Researcher: The surface this minibinder covers on its target, an AIM24 family protein, is a patch of largely hydrophobic strand residues bordered by loops.

The target sequence is: MRSDLFAQANLEKQTDERFVVQNPQMLRVSLGEDVLAVKGAMVAYQGGVTFHHESAGSVGRLLKKAVSGDDVPLMRVSGQGEVFFADTAGFVFLVHLDGDALSVSGQNLLAFDASLRWDIKRLKGANMMAGGLFNMELSGTGTVALHAVGQPVVLDCAQQPTHVDVNAAVAWSAALQPQVVNSMNMKSMLRGGSGEAFQYRYHGAGFVVVQPSEWASGASGSSGGSSGGGGGIIGDLFG

The starting binder, 67 residues long, is: DDNEPPTQAELLVLLGIFRASHKAKTEGKFDGTEAIILKKIKGTSNKKYKKMLEAMLKYLRAKRRRQ

Structure prediction before any mutation:
């Protein structure tokens, strides 16, 4: 049997790294130490791997009971072997923490070392504008694996104010504390109405990772189509 | 205590609610997620956790209005 698929570039990478970008859309983790992963992200495993809903006893039961079965957020992955993770063929990248911290959109999380501490932070201005904008903050020493919709760009936030749609912001320097601002004028012109849009405004030493797409299914061009194919934008022009 | 941080268990609930709120697309998912948030608000004496749940409820309702 022959195939160009069996080229070395498509085979498992030979490395001692625990977290490996196997290809731009796939994470491999070599277990030994536990990993926390987003539920449903596993696509393959090798060896003696076990998966458990992340729980602190009664919390696991409560969370499952409260949000239904599909809404339990994290799996603890343990044992010996390799596990492959992906989410919708999104662009996978790693951040290695060494006694520092990273802010992450919870929708872009893929997997991380279970030894990392994590918290949910409420963003500045959210009480006044959107009410419920949050990020996950991870800290300590270990690896965070993320995914983005499309290949992301890293923007330096120090030289000038940097505005990112809240659904396009993947991760940022934890020391940055973005303000939540309303971009209503832009959205009103494109949608012809009452739609509110929120952005993060960053200014200071650090970076933000920006993906070329938004998470909401209604954000795609096809769902915003006109009476002929682009309803939101074309509808506004004809109204 | 008014300044007591949420427990790790409460943070798992918040993460689950946050992710469910982002995935919500149907009236049933919005109704289900809202009901869970309201139940958690009623069931806690931790003021920081309660404020975060109330903020997540506002986010969910704002998202629902945009659909």
């Amino acid at each position: 049997m022959r195939s160009d698929l069996f080229a070395q570039a498509n085979l498992e990478k030979q490395t001692d790294e625990r977290f490996v970008v196997q290809n731009p859309q796939m994470l491999r983790v070599s277990l030994g130490e536990d990993v926390l992963a987003v539920k449903g992200a596993m696509v393959a495993y090798q060896g003696g791997v076990t998966f458990h809903h992340e729980s602190a006893g009664s919390v696991g039961r409560l969370l499952k009971k409260a949000v239904s079965g599909d809404d339990v957020p994290l799996m603890r992955v343990s044992g010996q072997g390799e596990v492959f993770f992906a989410d919708t063929a999104g662009f996978v990248f790693l951040v290695h923490l060494d006694g520092d911290a990273l802010s992450v959109s919870g929708q872009n999380l893929l997997a991380f070392d279970a030894s990392l501490r994590w918290d949910i932070k409420r963003l500045k201005g959210a009480n006044m504008m959107a009410g419920g904008l949050f990020n996950m903050e991870l800290s300590g020493t270990g690896t965070v694996a993320l995914h983005a919709v499309g290949q992301p760009v890293v923007l330096d936030c120090a030289q000038q104010p940097t505005h990112v749609d809240v659904n396009a912001a993947v991760a940022w320097s934890a020391a940055l504390q973005p303000q939540v601002v309303n971009s209503m004028n832009m959205k009103s012109m494109l949608r012809g109405g009452s739609g509110e849009a929120f952005q993060y405004r960053y200014h200071g030493a650090g970076f933000v990772v920006v993906q070329p797409s938004e998470w909401a299914s209604g954000a795609s061009g096809s769902s915003g189509g006109s009476s002929g194919g682009g309803g939101g934008i074309i509808g506004d022009l004809f109204g | 205590d008014d300044n007591e941080p949420p427990t790790q268990a409460e943070l798992l609930v918040l993460l689950g609610i946050f992710r469910a709120s982002h995935k919500a697309k149907t009236e049933g998912k919005f109704d289900g997620t809202e009901a869970i948030i309201l139940k958690k608000i009623k069931g806690t004496s931790n003021k920081k956790y309660k404020k975060m749940l109330e903020a997540m409820l506002k986010y969910l309702r704002a998202k629902r209005r945009r659909q």

How do the two meet?

Modeller: The binder's first helix lays L11, L12 and L15 across the patch around target L74, W118 and I120, while its third helix covers target F134. These structures and all the binding effects are computed, not measured, and may be mistaken.

Researcher: Would you expect R to H at position 66 to loosen the binder's hold?

Modeller: No, the predicted hold is about the same. In this binder loop, arginine grazes target E196 and F198. Histidine hydrogen-bonds to E196 in a shifted pose, without evident benefit, so the start remains the working design.

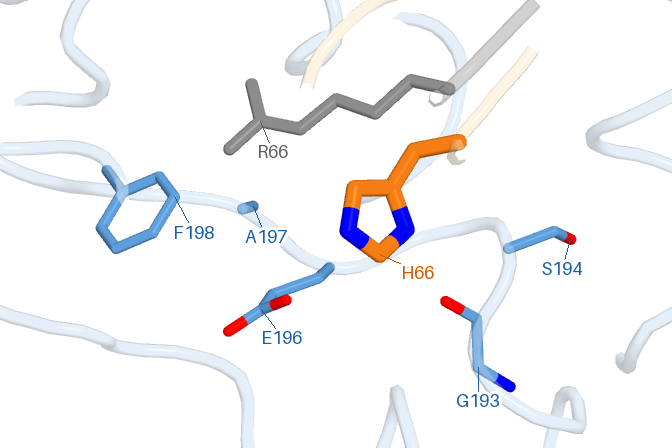
R to H at position 66 near target E196 and F198, with the old side chain gray, the new one orange and target residues blue. These views use one predicted model apiece and draw its polar contacts as dashes; the discussion ignores those that don't recur across predictions.

Researcher: Is binding preserved with L to G at position 11?

Modeller: No, it is predicted to fall. This first-helix leucine rests against target W118, D119 and I120. The mutant cannot be placed reliably, but glycine presumably gives up that packing and makes the helix more flexible.

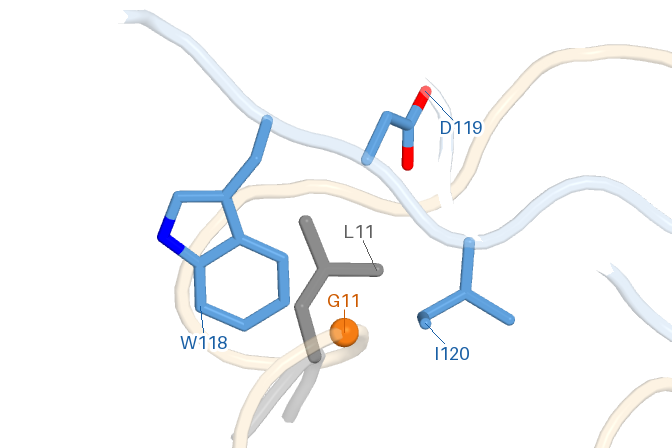
L to G at position 11, overlaid on the earlier pose beside target W118, D119 and I120.

Researcher: Can I order Q to N at position 8 without worrying about losing binding?

Modeller: No, binding is expected to drop. Glutamine, early in the first helix, lies against target W118. Asparagine is one carbon shorter and may not reach, though the mutant's position is too uncertain to tell.

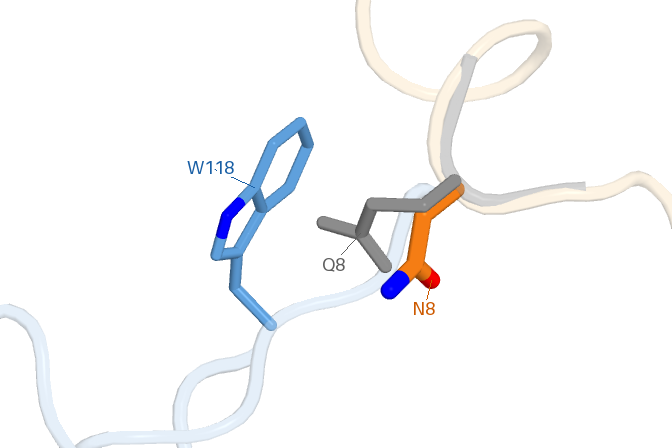
Q to N at position 8, overlaid on the earlier pose beside target W118.

Researcher: Summarise the binding consequence of K to D at position 51.

Modeller: Enhanced binding is predicted, and D51 enters the working design. Both side chains only brush target R122 from the third helix, but a negative charge plausibly suits that arginine better than a positive one. The binder also shifts, bringing its F18 against target F134.

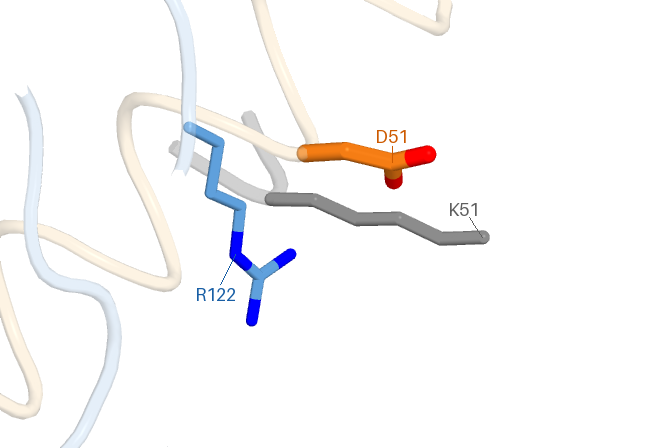
K to D at position 51 beside target R122.

Researcher: Would T to R at position 26 loosen the hold?

Modeller: No, the modelled hold is essentially unchanged. This first-helix threonine has no consistent partner, and arginine merely skims target G239. A salt bridge appears between binder K40 and target D71 as the pose moves, with no net advantage, so T26 stays.

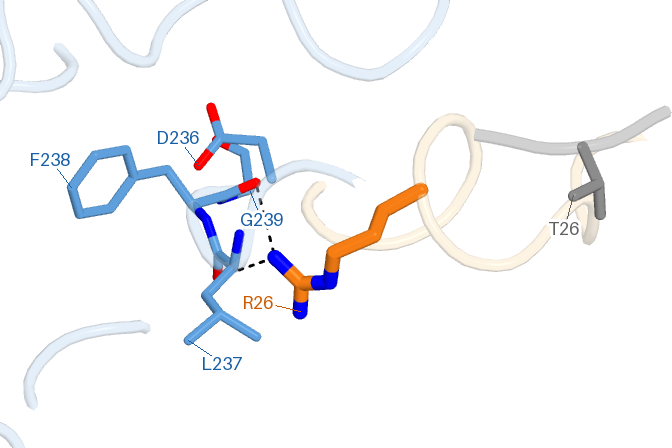
T to R at position 26 near target D236 to G239, with the old binder overlaid on the new pose.

Researcher: Is binding preserved with G to A at position 32?

Modeller: Yes, essentially preserved in the prediction. The second helix loses a glancing contact with target F238, which apparently contributes little. Glycine stays.

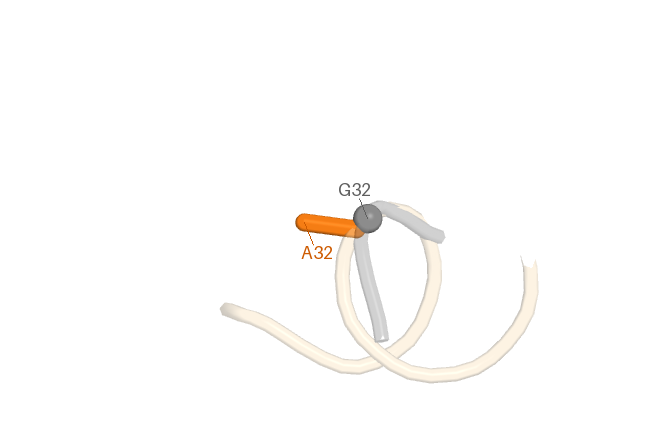
G to A at position 32, with the old binder overlaid on the new pose and no target residue near enough to draw.

Researcher: Can I order A to S at position 55 without losing binding?

Modeller: Yes, binding is expected to hold steady. This third-helix alanine sits against target R122 and F134, with a backbone hydrogen bond to G132. Serine hydrogen-bonds to target R122 and meets G131 and F134, while binder K58 leaves target G131. Gains and losses may cancel, and A55 stays.

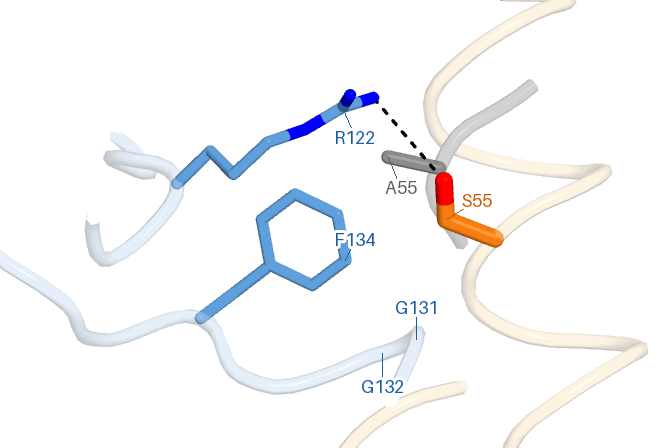
A to S at position 55 among target R122, G131, G132 and F134.

Researcher: What is the binding consequence of F to I at position 18?

Modeller: Enhanced binding, as modelled, so I18 joins D51 in the working design. Phenylalanine on the first helix contacts target G106 and F134, whereas isoleucine contacts I120 and F134. Binder L14 also settles onto target I120. The smaller side chain may let the helix fit the hydrophobic strands more closely.

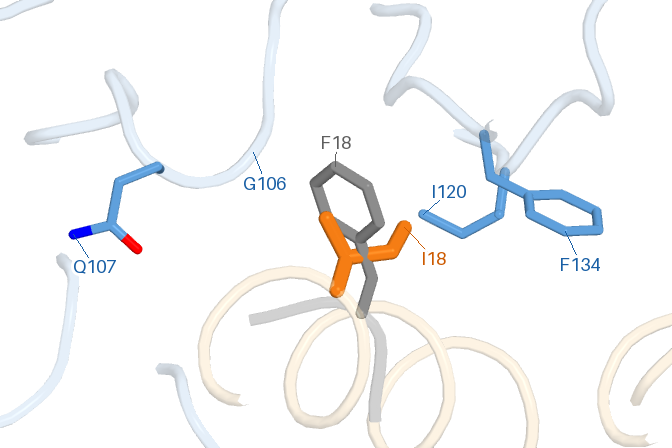
F to I at position 18 among target G106, Q107, I120 and F134.

Researcher: Would you expect A to I at position 9 to loosen the hold?

Modeller: Yes, the predicted hold loosens greatly. Alanine on the first helix just reaches target A56, and isoleucine grazes E54 and S55. The added bulk seems to displace the binder: its V13 and K40 gain contacts with target D71, but its L15 loses target W118, and its I18 and M52 lose target I120.

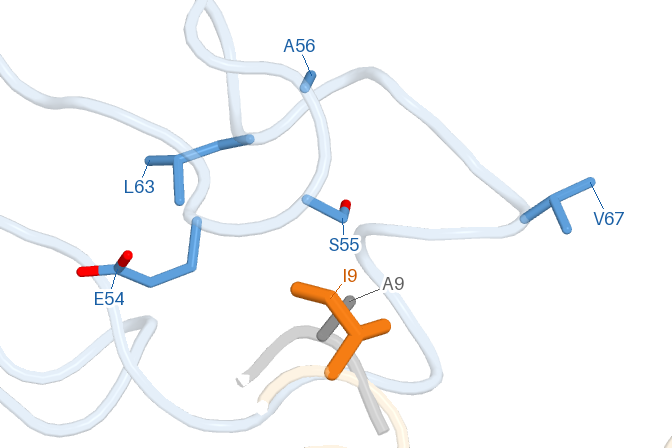
A to I at position 9 near target E54, S55 and A56.

Researcher: Is binding preserved in the mutant with L to I at position 15?

Modeller: No, computed binding is sharply reduced. From the middle of the first helix, leucine nestles among target P73, L74, W118, I120 and M136. The mutant has no dependable pose. Isoleucine is similarly hydrophobic but branches nearer the backbone, so shape probably matters here.

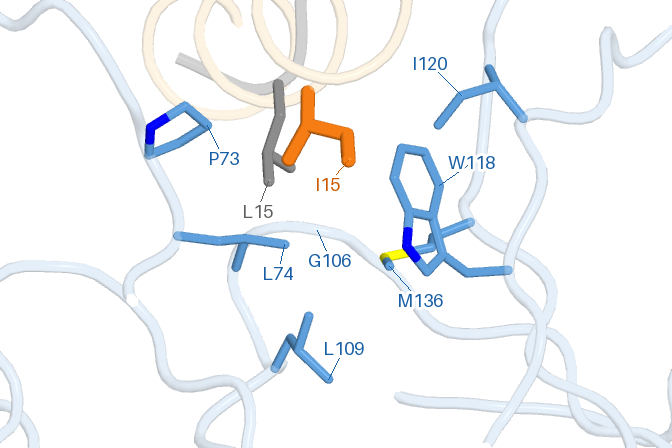
L to I at position 15 among target P73, L74, W118, I120 and M136.

Researcher: Can I order H to S at position 22 without sacrificing binding?

Modeller: Yes, predicted binding stays level. Either residue meets target Q107 from the first helix, so the ring appears dispensable in this design, even though binder Q8 slips off target W118. H22 stays.

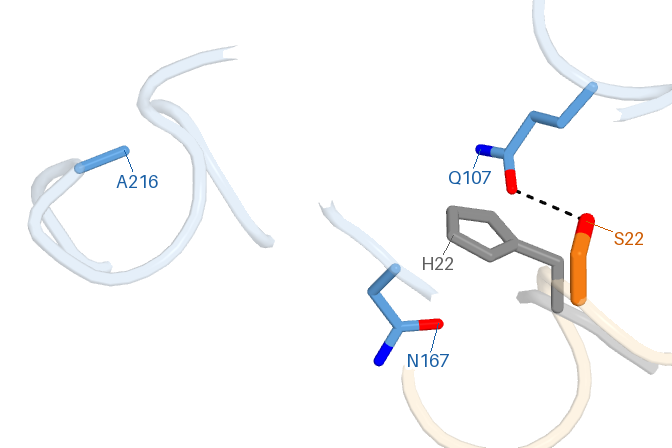
H to S at position 22 near target Q107, N167 and A216.

Researcher: Summarise the effect of R to L at position 66.

Modeller: Greatly reduced binding is predicted. Arginine only brushes target E196 and F198, and the mutant cannot be positioned with confidence. Since histidine is tolerated, this loop position may prefer polar residues, but such light contacts do not explain so large a loss.

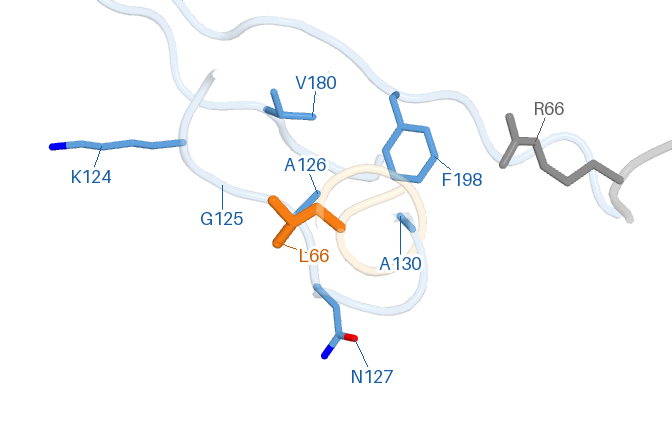
R to L at position 66, overlaid on the earlier pose near target K124, A130 and F198.

Researcher: Would K to Q at position 25 loosen the hold?

Modeller: No, it is predicted to tighten it, and the working design takes on Q25. Lysine, late in the first helix, has no stable target contact, while glutamine lightly touches target A216 and S217. The binder shifts and its Q8 leaves target W118. Removing a charge may help, but the contacts offer no clear explanation.

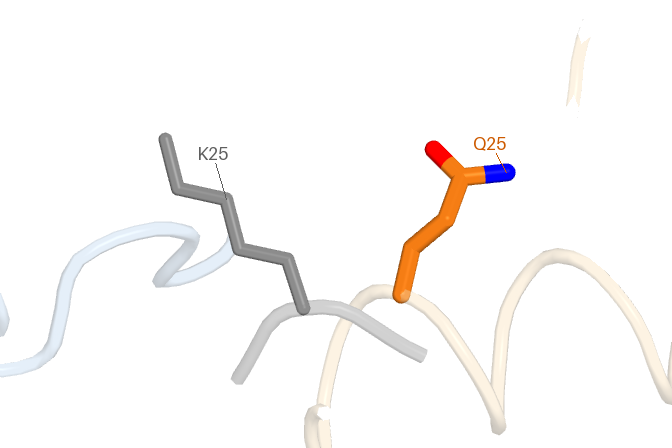
K to Q at position 25, with no target residue near enough to draw.

Researcher: Is binding preserved with R to N at position 66?

Modeller: Yes, modelled binding is much the same. Arginine now skims target S194 and G218, and asparagine skims S188, G193, S194 and E196. That fits a preference for polarity without a specific partner. R66 stays.

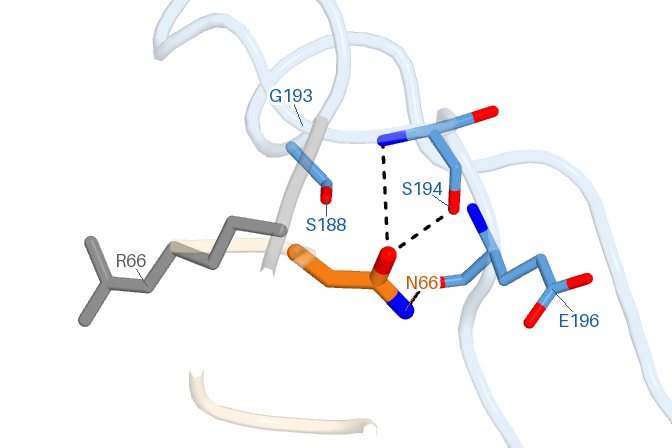
R to N at position 66 near target S188, G193, S194 and E196, with the old binder overlaid on the new pose.

Researcher: Can I order Q to I at position 8 without losing binding?

Modeller: No, a large drop is expected. Both residues lie against target A56, so although the pose moves, the contacts do not account for it. With asparagine also unfavorable, glutamine's combination of length and polarity may matter.

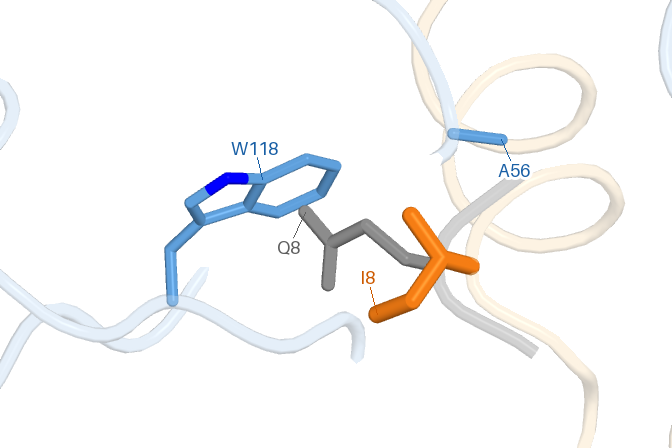
Q to I at position 8 near target A56 and W118.

Researcher: Summarise the binding consequence of L to N at position 11.

Modeller: Essentially unaltered binding is predicted. Asparagine keeps leucine's contacts with target W118 and I120 and hydrogen-bonds to D119. Binder Q8 also regains target W118 and bonds to its backbone. These additions may offset the lost hydrophobicity in a way glycine cannot. L11 stays.

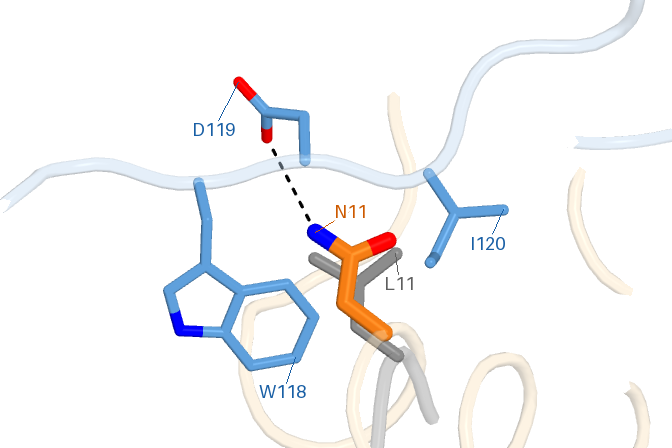
L to N at position 11 beside target W118, D119 and I120.

Researcher: Would you expect H to Q at position 22 to loosen the hold?

Modeller: Yes, it loosens in the prediction. Histidine now contacts target Q107 and W215. Glutamine keeps Q107 and bonds to its backbone, but loses W215. Binder R19 and R66 gain contacts, while binder L12 leaves target S55. Serine is tolerated in an earlier design lacking the W215 contact, so the cost may lie in that loss or in the shifted pose.

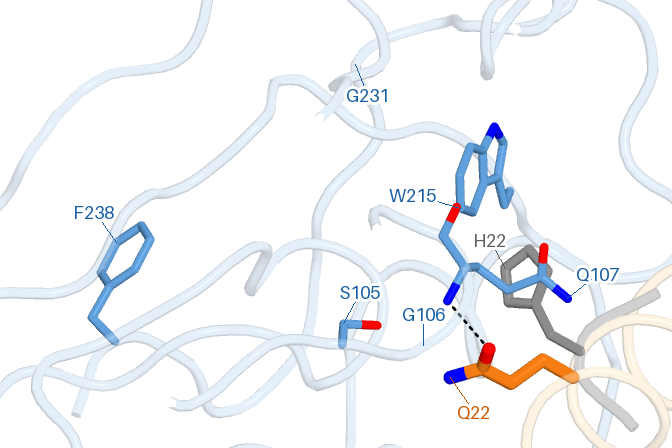
H to Q at position 22 near target G106, Q107 and W215.

Researcher: Is binding preserved with E to Q at position 27?

Modeller: Yes, computed binding is essentially preserved. Glutamate at the end of the first helix has no regular partner, and glutamine just grazes target S217. Binder R19 gains packing against target G106, apparently to little effect, so E27 stays.

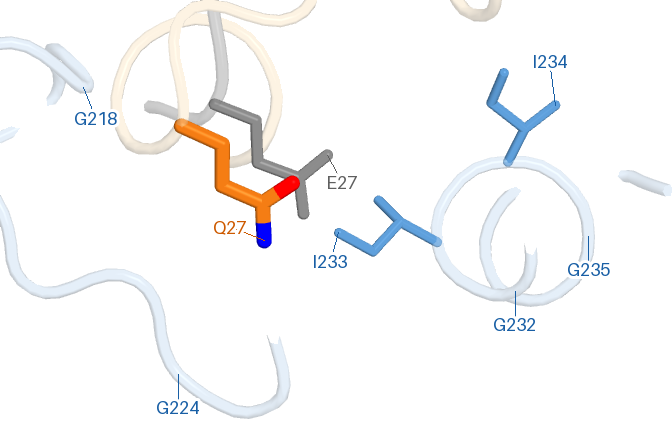
E to Q at position 27 near target G218, G224 and G232 to G235.

Researcher: Which design comes out best overall?

Modeller: The one carrying three mutations: K to D at position 51, F to I at position 18 and K to Q at position 25. It is predicted to bind far better than the start, with a confidently modelled interface.

Its sequence is: DDNEPPTQAELLVLLGIIRASHKAQTEGKFDGTEAIILKKIKGTSNKKYKDMLEAMLKYLRAKRRRQ

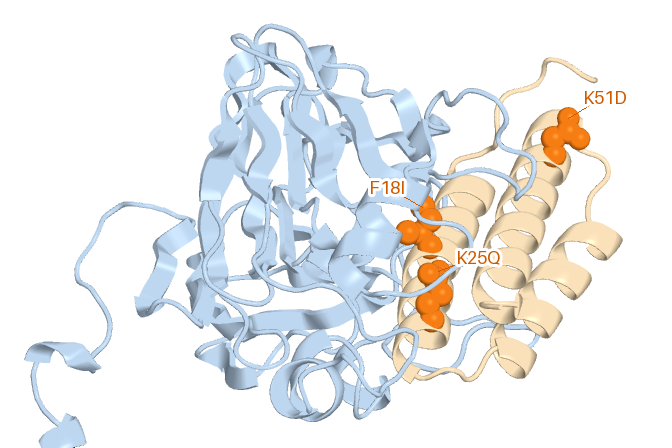
The whole final complex, with the target pale blue, the binder pale orange and the side chains that differ from the start as orange spheres.

Researcher: What does this target want from a binder?

Modeller: The predictions favor a closely fitted hydrophobic face on the first helix, with binder L11, L12, L14, L15 and I18 covering target L74, W118, I120, F134 and M136. Binder R19 and H22 meet the target loop at G106 and Q107. On the third helix, binder M52, A55 and M56 cover target F134, and binder A55 and Y59 make backbone hydrogen bonds to target G132 and A130.

Among the binder residues compared, they favor leucine at 15, isoleucine at 18, glutamine at 8 and 25, and aspartate at 51, near target R122. Position 11 accepts leucine or asparagine, 22 histidine or perhaps serine, and 66 a polar side chain. They argue against glycine at 11, isoleucine at 8, 9 or 15, asparagine at 8, glutamine at 22 and leucine at 66. A new hydrogen bond is no assurance of better predicted binding, so preserving the fit on the hydrophobic strands comes first.